Mutations in a nanobody designed against a Pseudomonadota cupin domain protein

The target was the Cupin 2 conserved barrel domain-containing protein from Pseudomonadota.

Target sequence: MPNEPCLENFSDWSTERRQEIVENWSNRQVGSRVVSETDNLRIWHLELQPGERAPFHRHQESYFWTVIGEGKSRSHYHDGAIRDTNYQPGDTRHYDIREGDFFVHDLENIGSTTLVFVTVEFKR

Starting nanobody, numbered sequentially along the chain: QVQLVESGGGLVQAGDSLRVSCAGSGFSFSEYPSGWFRQAPGKEREFVASIDRFDETSYADSVRGRFTISRDNAESMMYLQMNSLKPEDTAVYYCAAGSRRDNLPVSMSLYAYWGQGTQVTVSS

This is the structural model for those sequences.
Amino acid sequence: MPNEPCLENFSDWSTERRQEIVENWSNRQVGSRVVSETDNLRIWHLELQPGERAPFHRHQESYFWTVIGEGKSRSHYHDGAIRDTNYQPGDTRHYDIREGDFFVHDLENIGSTTLVFVTVEFKR
Amino acid sequence: QVQLVESGGGLVQAGDSLRVSCAGSGFSFSEYPSGWFRQAPGKEREFVASIDRFDETSYADSVRGRFTISRDNAESMMYLQMNSLKPEDTAVYYCAAGSRRDNLPVSMSLYAYWGQGTQVTVSS
């Protein structure tokens, strides 16, 4: 797995953010806690109060999340992209991540509501 | 067959605006992620902006706030509005499309189809 961060992608980032993505390059904690696990599935809960962040983490298994309630987030990605997302209750997004593919991102609650996600990883 | 054709490039002065367009055939902008990449002389191709089937957008940090991606599904067009252009925006701009509905469109490896590019040159 060729999995070193490309530092050129982060030239406009703060020193702190660059340090965090490097330190968390292999962080598989994609939520706050695992709430259920079977042979095939790992289910996470993530809860972020306004202004809270999930630190950088690595997705390399296929997964989906569903959001409980409305809200707004900002994520920074390992290729230098930034994405703001508005959520409505029940919004669900599925990510099909093939073997050898990955992405690394953080997630910040930039809204005024509590963001709650249920995330389901499909174990290989 | 999927074809993507960029247009609207040109020579402009720093501070100017320019809109580049991507005409698509053989696929649907409303159903697949699509985006813009650019390549300056002597540099690697880099992510600029993307839009997914939910109209959620992502931007490189260097263009966020100045560039806006949009699409017109009825006309089978995708656009990049580029405001407050700087000499460092000089590049060939490529439109790109993914072949899978649920992939996160921030990584170049997730895009299967590419246009031939349109030159944007920003003089100081």

Nothing was measured in the laboratory, and all structures and effects described here are computational predictions.

Step 1 introduced T57N+D102Y into the starting binder, and the modelled interaction became much weaker. T57 in CDR2 had only grazed target R83 and D84, and D102 in CDR3 had only grazed target H94, Y95 and D96. The variant could not be placed reliably on the target, and those faint contacts did not explain why.

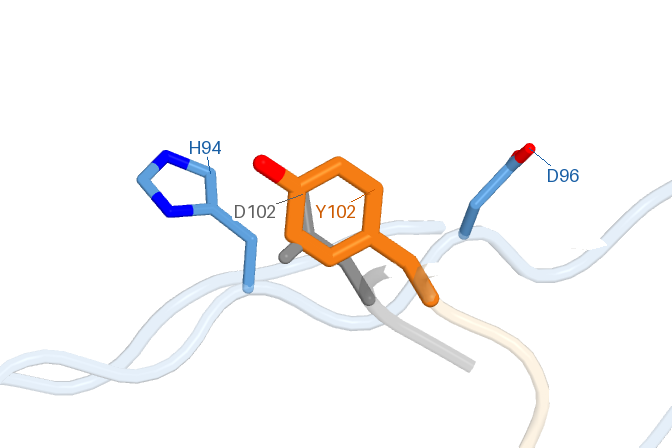
D102Y near target H94 and D96, with the old side chain in gray, the new one in orange and target residues in blue. Here and below, any dashes link polar atoms that lie close in one sampled model; the text goes by what most predictions agree on, which may be fewer bonds.

In step 2, T57K left predicted affinity essentially unchanged. Like the threonine, the lysine merely brushed target R83 and D84, forming no salt bridge with the aspartate. The starting design remained the running best.

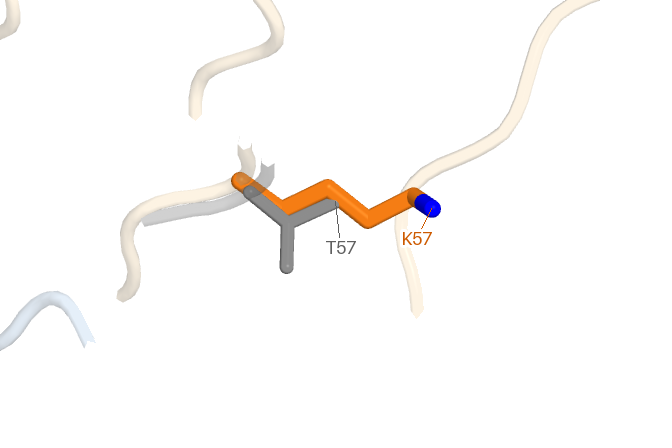
T57K, with no target residue close enough to be drawn.

Step 3 tested D102H+S107H, which was expected to reduce affinity sharply. Both CDR3 residues had been marginal to the interface, D102 beside target H94 to D96 and S107 beside target D79. Larger rings may have disturbed the loop, but no dependable complex emerged to show this, and the pair was dropped.

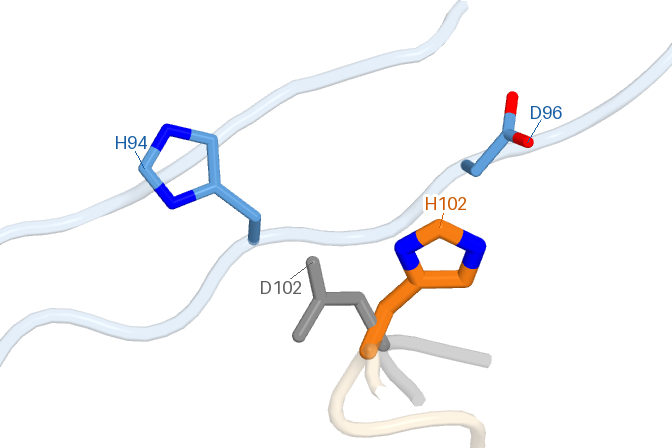
D102H with target H94 and D96.

With E56G+R100Y+V106K in step 4, the modelled interaction was again far weaker. Binder E56 in CDR2 had formed salt bridges with target R83 and R93. In CDR3, R100 had paired with target D96 and lain against R98, while V106 had rested on target Y77 and D79. Removing charge pairs from both loops plausibly contributed to the loss of a defined binding mode, although no mutation could be blamed individually.

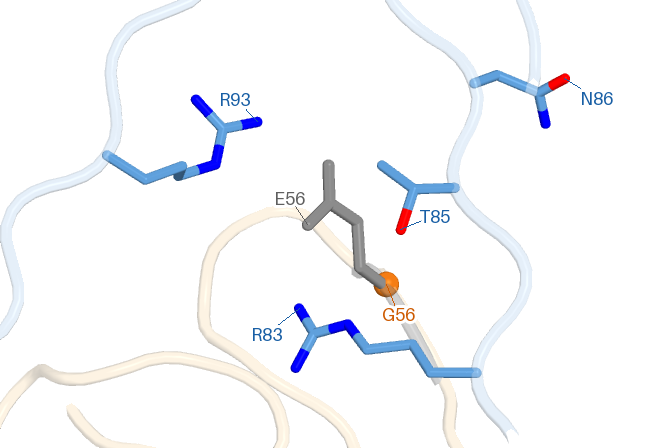
E56G overlaid on the earlier design's pose, with target R83, T85, N86 and R93.

D102K+V106I, in step 5, caused a large drop in predicted affinity. It reversed the charge at binder position 102, near target H94 and D96, and enlarged the side chain resting on target Y77 and D79. Even the small gain in bulk at 106 may have been unwelcome, but the variant's placement was too uncertain to tell.

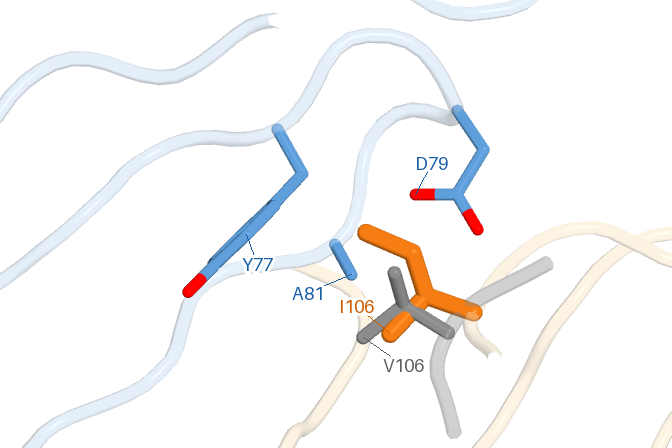
V106I with target Y77, D79 and A81.

Step 6 combined Y59A+R100H+D102Y and greatly weakened the modelled interaction, leaving no trustworthy pose. Binder Y59 in CDR2 had hydrogen-bonded to target I82 backbone to backbone, which alanine could in principle also do. Histidine, shorter than arginine and usually neutral, was a poor substitute in the salt bridge to target D96. D102Y had also been present in step 1, but the causes could not be separated. The starting design was kept.

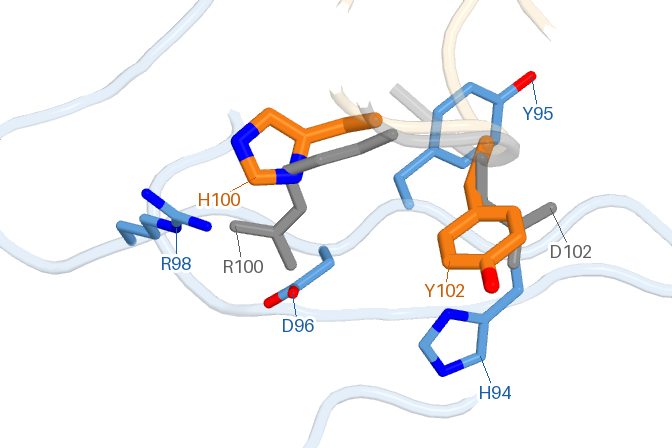
D102Y and R100H overlaid on the earlier design's pose, with target H94, Y95, D96 and R98.

In step 7, the CDR3 mutations L104Y+V106S+L110V made no appreciable difference to predicted affinity. Binder L104 had leaned on target F103, and the tyrosine reached H78 and Y95 as well. S106 traded the valine's packing on target Y77 and D79 for a hydrogen bond to D79. Neither leucine nor valine at 110 held a lasting contact. The added contacts brought no net benefit, and the set was not retained.

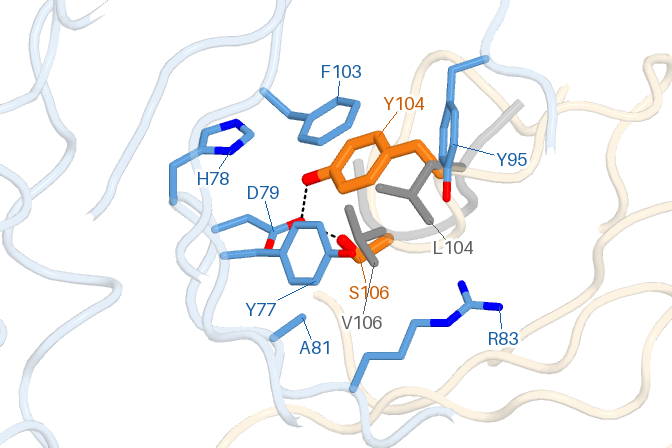
L104Y and V106S with target Y77, H78, D79, A81, R83, Y95 and F103.

V106G, tested alone in step 8, made the modelled interaction stronger. The valine's packing on target Y77 and D79 gave way to a hydrogen bond from the glycine backbone to target H78. Elsewhere, binder S58 gained a hydrogen bond to target R83, binder L104 reached target D101, and binder D61 no longer had a close like-charge approach to target D12. Removing the side chain probably let CDR3 settle closer to the target, consistent with serine being tolerated and with the poor showing of variants carrying lysine or isoleucine. This design became the running best.

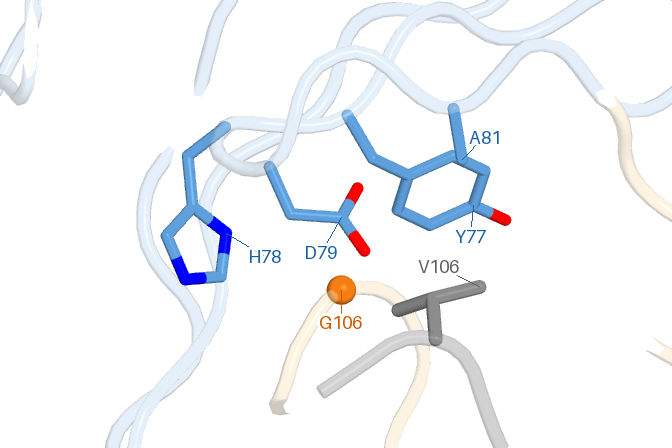
V106G with target Y77, H78, D79 and A81.

Step 9 added S50D+T57F in CDR2 and was expected to reduce affinity. Binder S50 had made no persistent contact, whereas the aspartate formed a salt bridge with target R83. F57 stayed peripheral, skimming target I82, R83 and D84. In the binder framework, F47 met target D79 and S62 hydrogen-bonded to target D12, while D61 lost its packing on D12. Since R83 already had binder D52 and E56 as partners, another carboxylate may have crowded negative charge, although T57F could also have been responsible. Both were discarded.

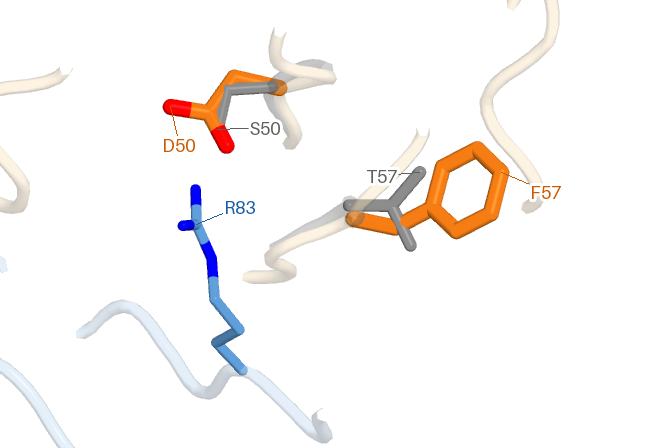
T57F and S50D with target R83.

L104I had no clear effect on predicted affinity in step 10. The leucine had packed against target I97, D101 and F103, whereas the isoleucine made only light contact with Y95, D96, I97 and F103. This largely hydrophobic patch seemed to accept several side-chain shapes, and the running best was unchanged.

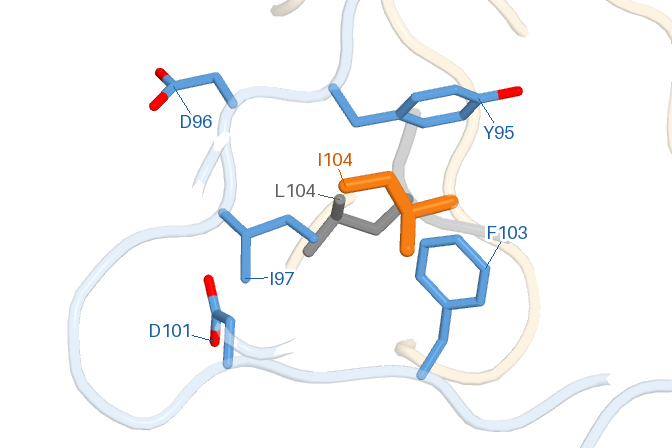
L104I with target Y95, D96, I97, D101 and F103.

In step 11, S50P+D102L+G106Y made the modelled interaction far weaker, and no credible complex was obtained. Binder S50 had lacked a stable contact and D102 had only skimmed target H94, but G106 had supplied the backbone hydrogen bond to target H78. Tyrosine may have blocked that close approach, and proline may have distorted the start of CDR2. None of the three was kept.

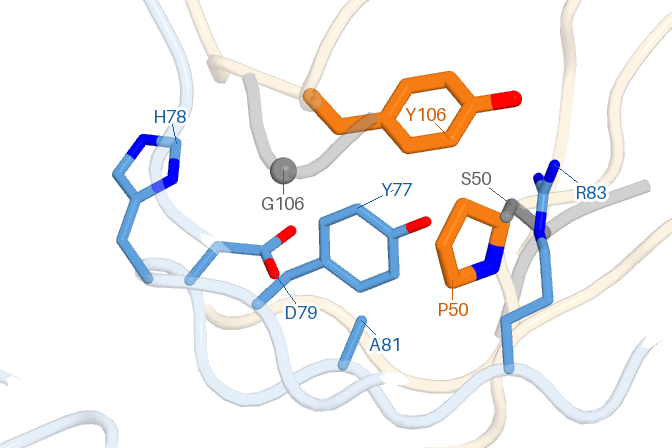
G106Y and S50P overlaid on the earlier design's pose, with target Y77, H78, D79, A81 and R83.

The single mutation S58D in step 12 was expected to reduce affinity severely. The CDR2 serine had hydrogen-bonded to target R83, and although aspartate might seem a natural partner for arginine, the variant had no well-defined position on the target. A carboxylate may have been too large or too costly to bury there, particularly with binder D52 and E56 already engaging the same arginine.

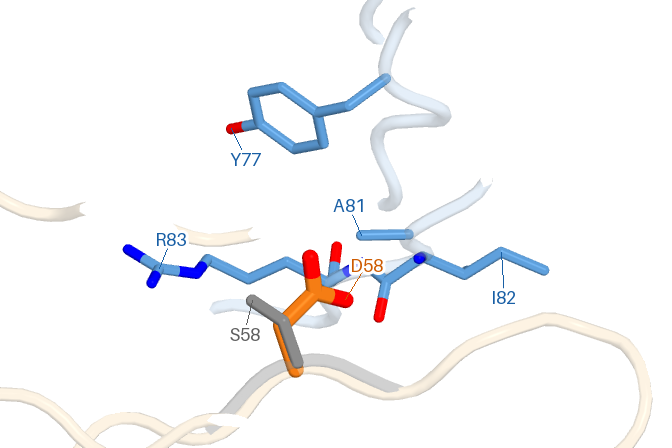
S58D overlaid on the earlier design's pose, with target Y77, A81, I82 and R83.

Step 13 paired F54Y+T57K in CDR2 and strengthened the modelled interaction. Y54 lay against target R93 as the phenylalanine had, an arrangement that suits an aromatic ring and an arginine, and K57 only brushed target I82, R83 and D84. Binder E56 gained packing on target R83, and binder D102 on target D96. The neutral result for T57K in step 2 pointed toward the tyrosine, but that test preceded V106G and did not settle the matter. Both mutations entered the running best.

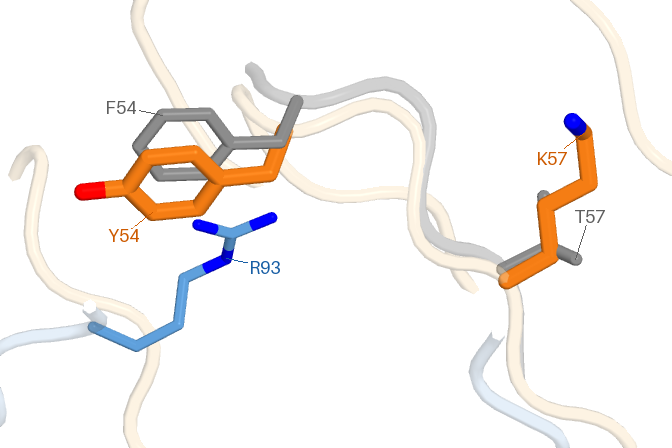
T57K and F54Y with target R93.

P105L, in step 14, lowered predicted affinity. The CDR3 proline had nestled against target Y77, Y95 and F103, and leucine kept only the latter two. Binder E56 lost its packing on target R83 and binder L104 its packing on target I97, while the salt bridge from binder R100 shifted from target D101 to D96. Proline's compact, rigid ring probably both fitted the aromatic cluster and held the loop in shape, and it was retained.

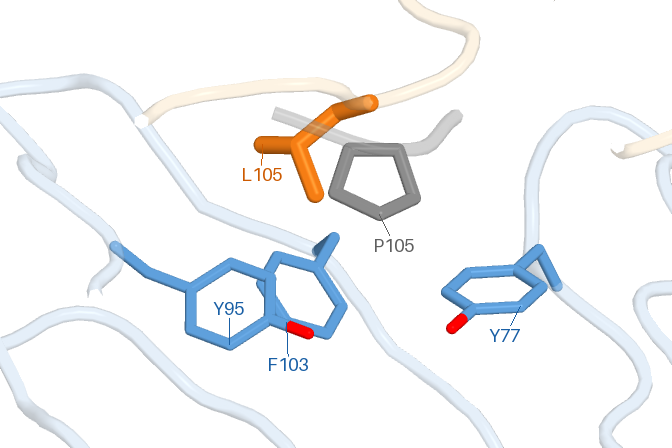
P105L with target Y77, Y95 and F103.

In step 15, D52N+L104I+L110R was expected to enhance affinity. N52 in CDR2 gave up the aspartate's salt bridge with target R83 and stayed only loosely in touch with it. I104 packed on target Y95 and F103, where leucine had met I97, D101 and F103. R110, replacing a leucine with no lasting contact, formed a salt bridge with target D101 and a hydrogen bond to the backbone of target F102. Binder D102 also lost its like-charge contact with target D96. The arginine's new bonds offered the most direct explanation, though its effect was not isolated. All three were carried forward.

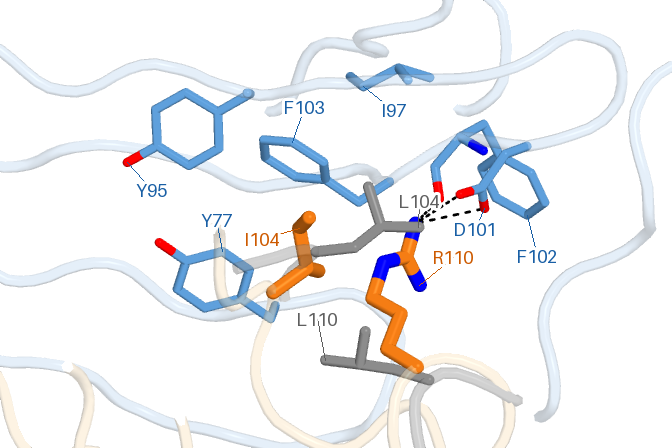
L104I and L110R with target Y77, Y95, I97, D101, F102 and F103.

With Y59F+D102N+S107G in step 16, the modelled interaction grew stronger. Binder positions 59 and 107 kept their backbone hydrogen bonds to target I82 and D79, respectively, and N102 remained at the fringe of target H94 and D96. Binder I104 regained contact with target I97, and binder P105 with target F103, while a few contacts with target A81 and R83 disappeared. Asparagine removed a negative charge near target D96 without adding bulk, and glycine may have eased the loop's fit, but their contributions were unresolved. This variant became the running best.

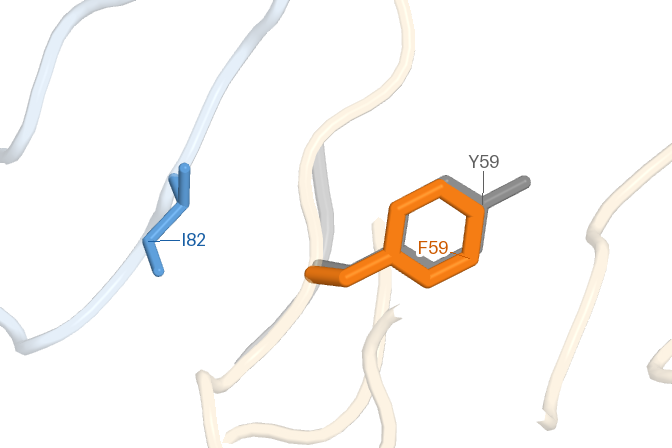
Y59F with target I82.

Step 17 tried S58A+G107F, and predicted affinity fell. A58 still touched target R83 but lacked the hydroxyl for a hydrogen bond. F107 packed on target H78, D79 and F103 in place of the glycine's backbone hydrogen bond to D79, and binder P105 lost target F103 while gaining R83. The added nonpolar contact apparently did not compensate for the lost bonds, and neither mutation was adopted.

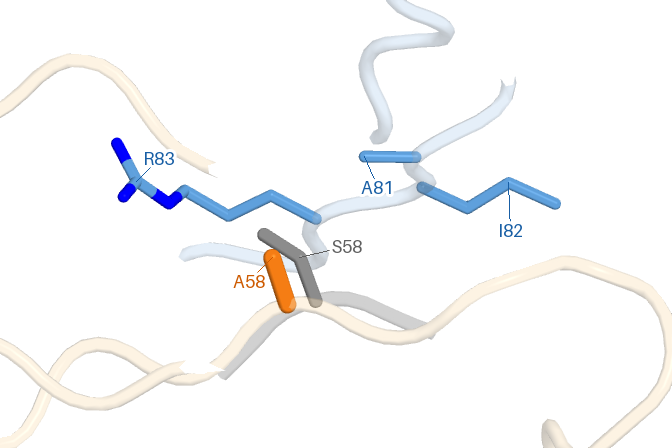
S58A with target A81, I82 and R83.

In step 18, Y54F+F59Y+R110S made the modelled interaction much weaker. The two reversions preserved packing on target R93 and the backbone bond to target I82. S110, however, lost the arginine's bonds to target D101 and F102 and made no lasting contact of its own. Binder I104 and P105 also slipped off target I97 and F103, respectively. Loss of the arginine was the likeliest cause, although the reversions may have contributed, and the running best stood.

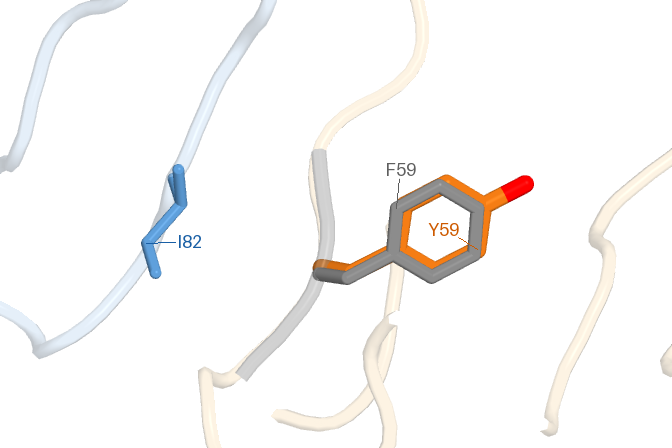
F59Y with target I82.

The best design overall was that of step 16, carrying D52N+F54Y+T57K+Y59F+D102N+L104I+V106G+S107G+L110R. Its interface was predicted with confidence, and its modelled interaction was far stronger than that of the starting nanobody.

Final sequence: QVQLVESGGGLVQAGDSLRVSCAGSGFSFSEYPSGWFRQAPGKEREFVASINRYDEKSFADSVRGRFTISRDNAESMMYLQMNSLKPEDTAVYYCAAGSRRNNIPGGMSRYAYWGQGTQVTVSS

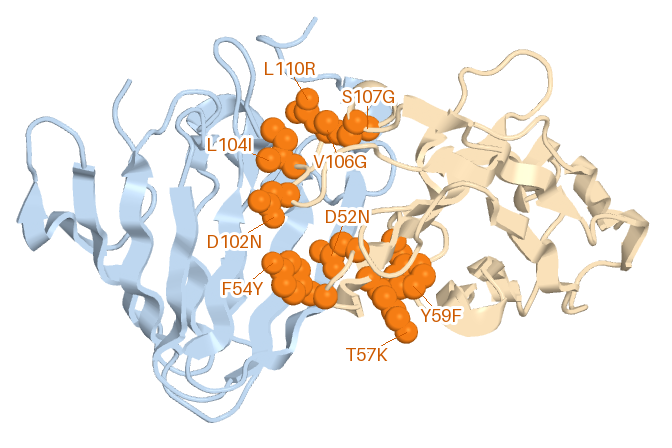
The whole final complex, with the target in pale blue, the binder in pale orange and side chains that differ from the start as orange spheres.

Taken together, the predictions favored a binder that engaged two regions of this target. Around target R83 and R93, they favored an aromatic ring at binder position 54, glutamate at 56 pairing with both arginines, and a small, neutral hydrogen-bonding serine at 58. Binder position 59 bonded to target I82 through its backbone, with either phenylalanine or tyrosine. The framework, never mutated, added F47 against target A81, D61 against target D12 and I82, and a salt bridge from R64 to target D84.

Around target Y77, Y95, I97 and F103, the predictions favored a hydrophobic residue at binder position 104 and proline at 105. These were followed by glycines at 106 and 107, which appeared to bring the backbone close to target H78 and D79. Arginines at binder positions 100 and 110 flanked this patch, the first bonding to the backbone of target D96 and the second to target D101 and F102.

The predictions argued against aspartate at binder position 58, despite the nearby target arginine, and against leucine in place of P105. On the less certain evidence of combined mutations, they also disfavored aspartate at 50, side chains larger than asparagine at 102, bulk at 106 or 107, and removal of E56, R100 or R110.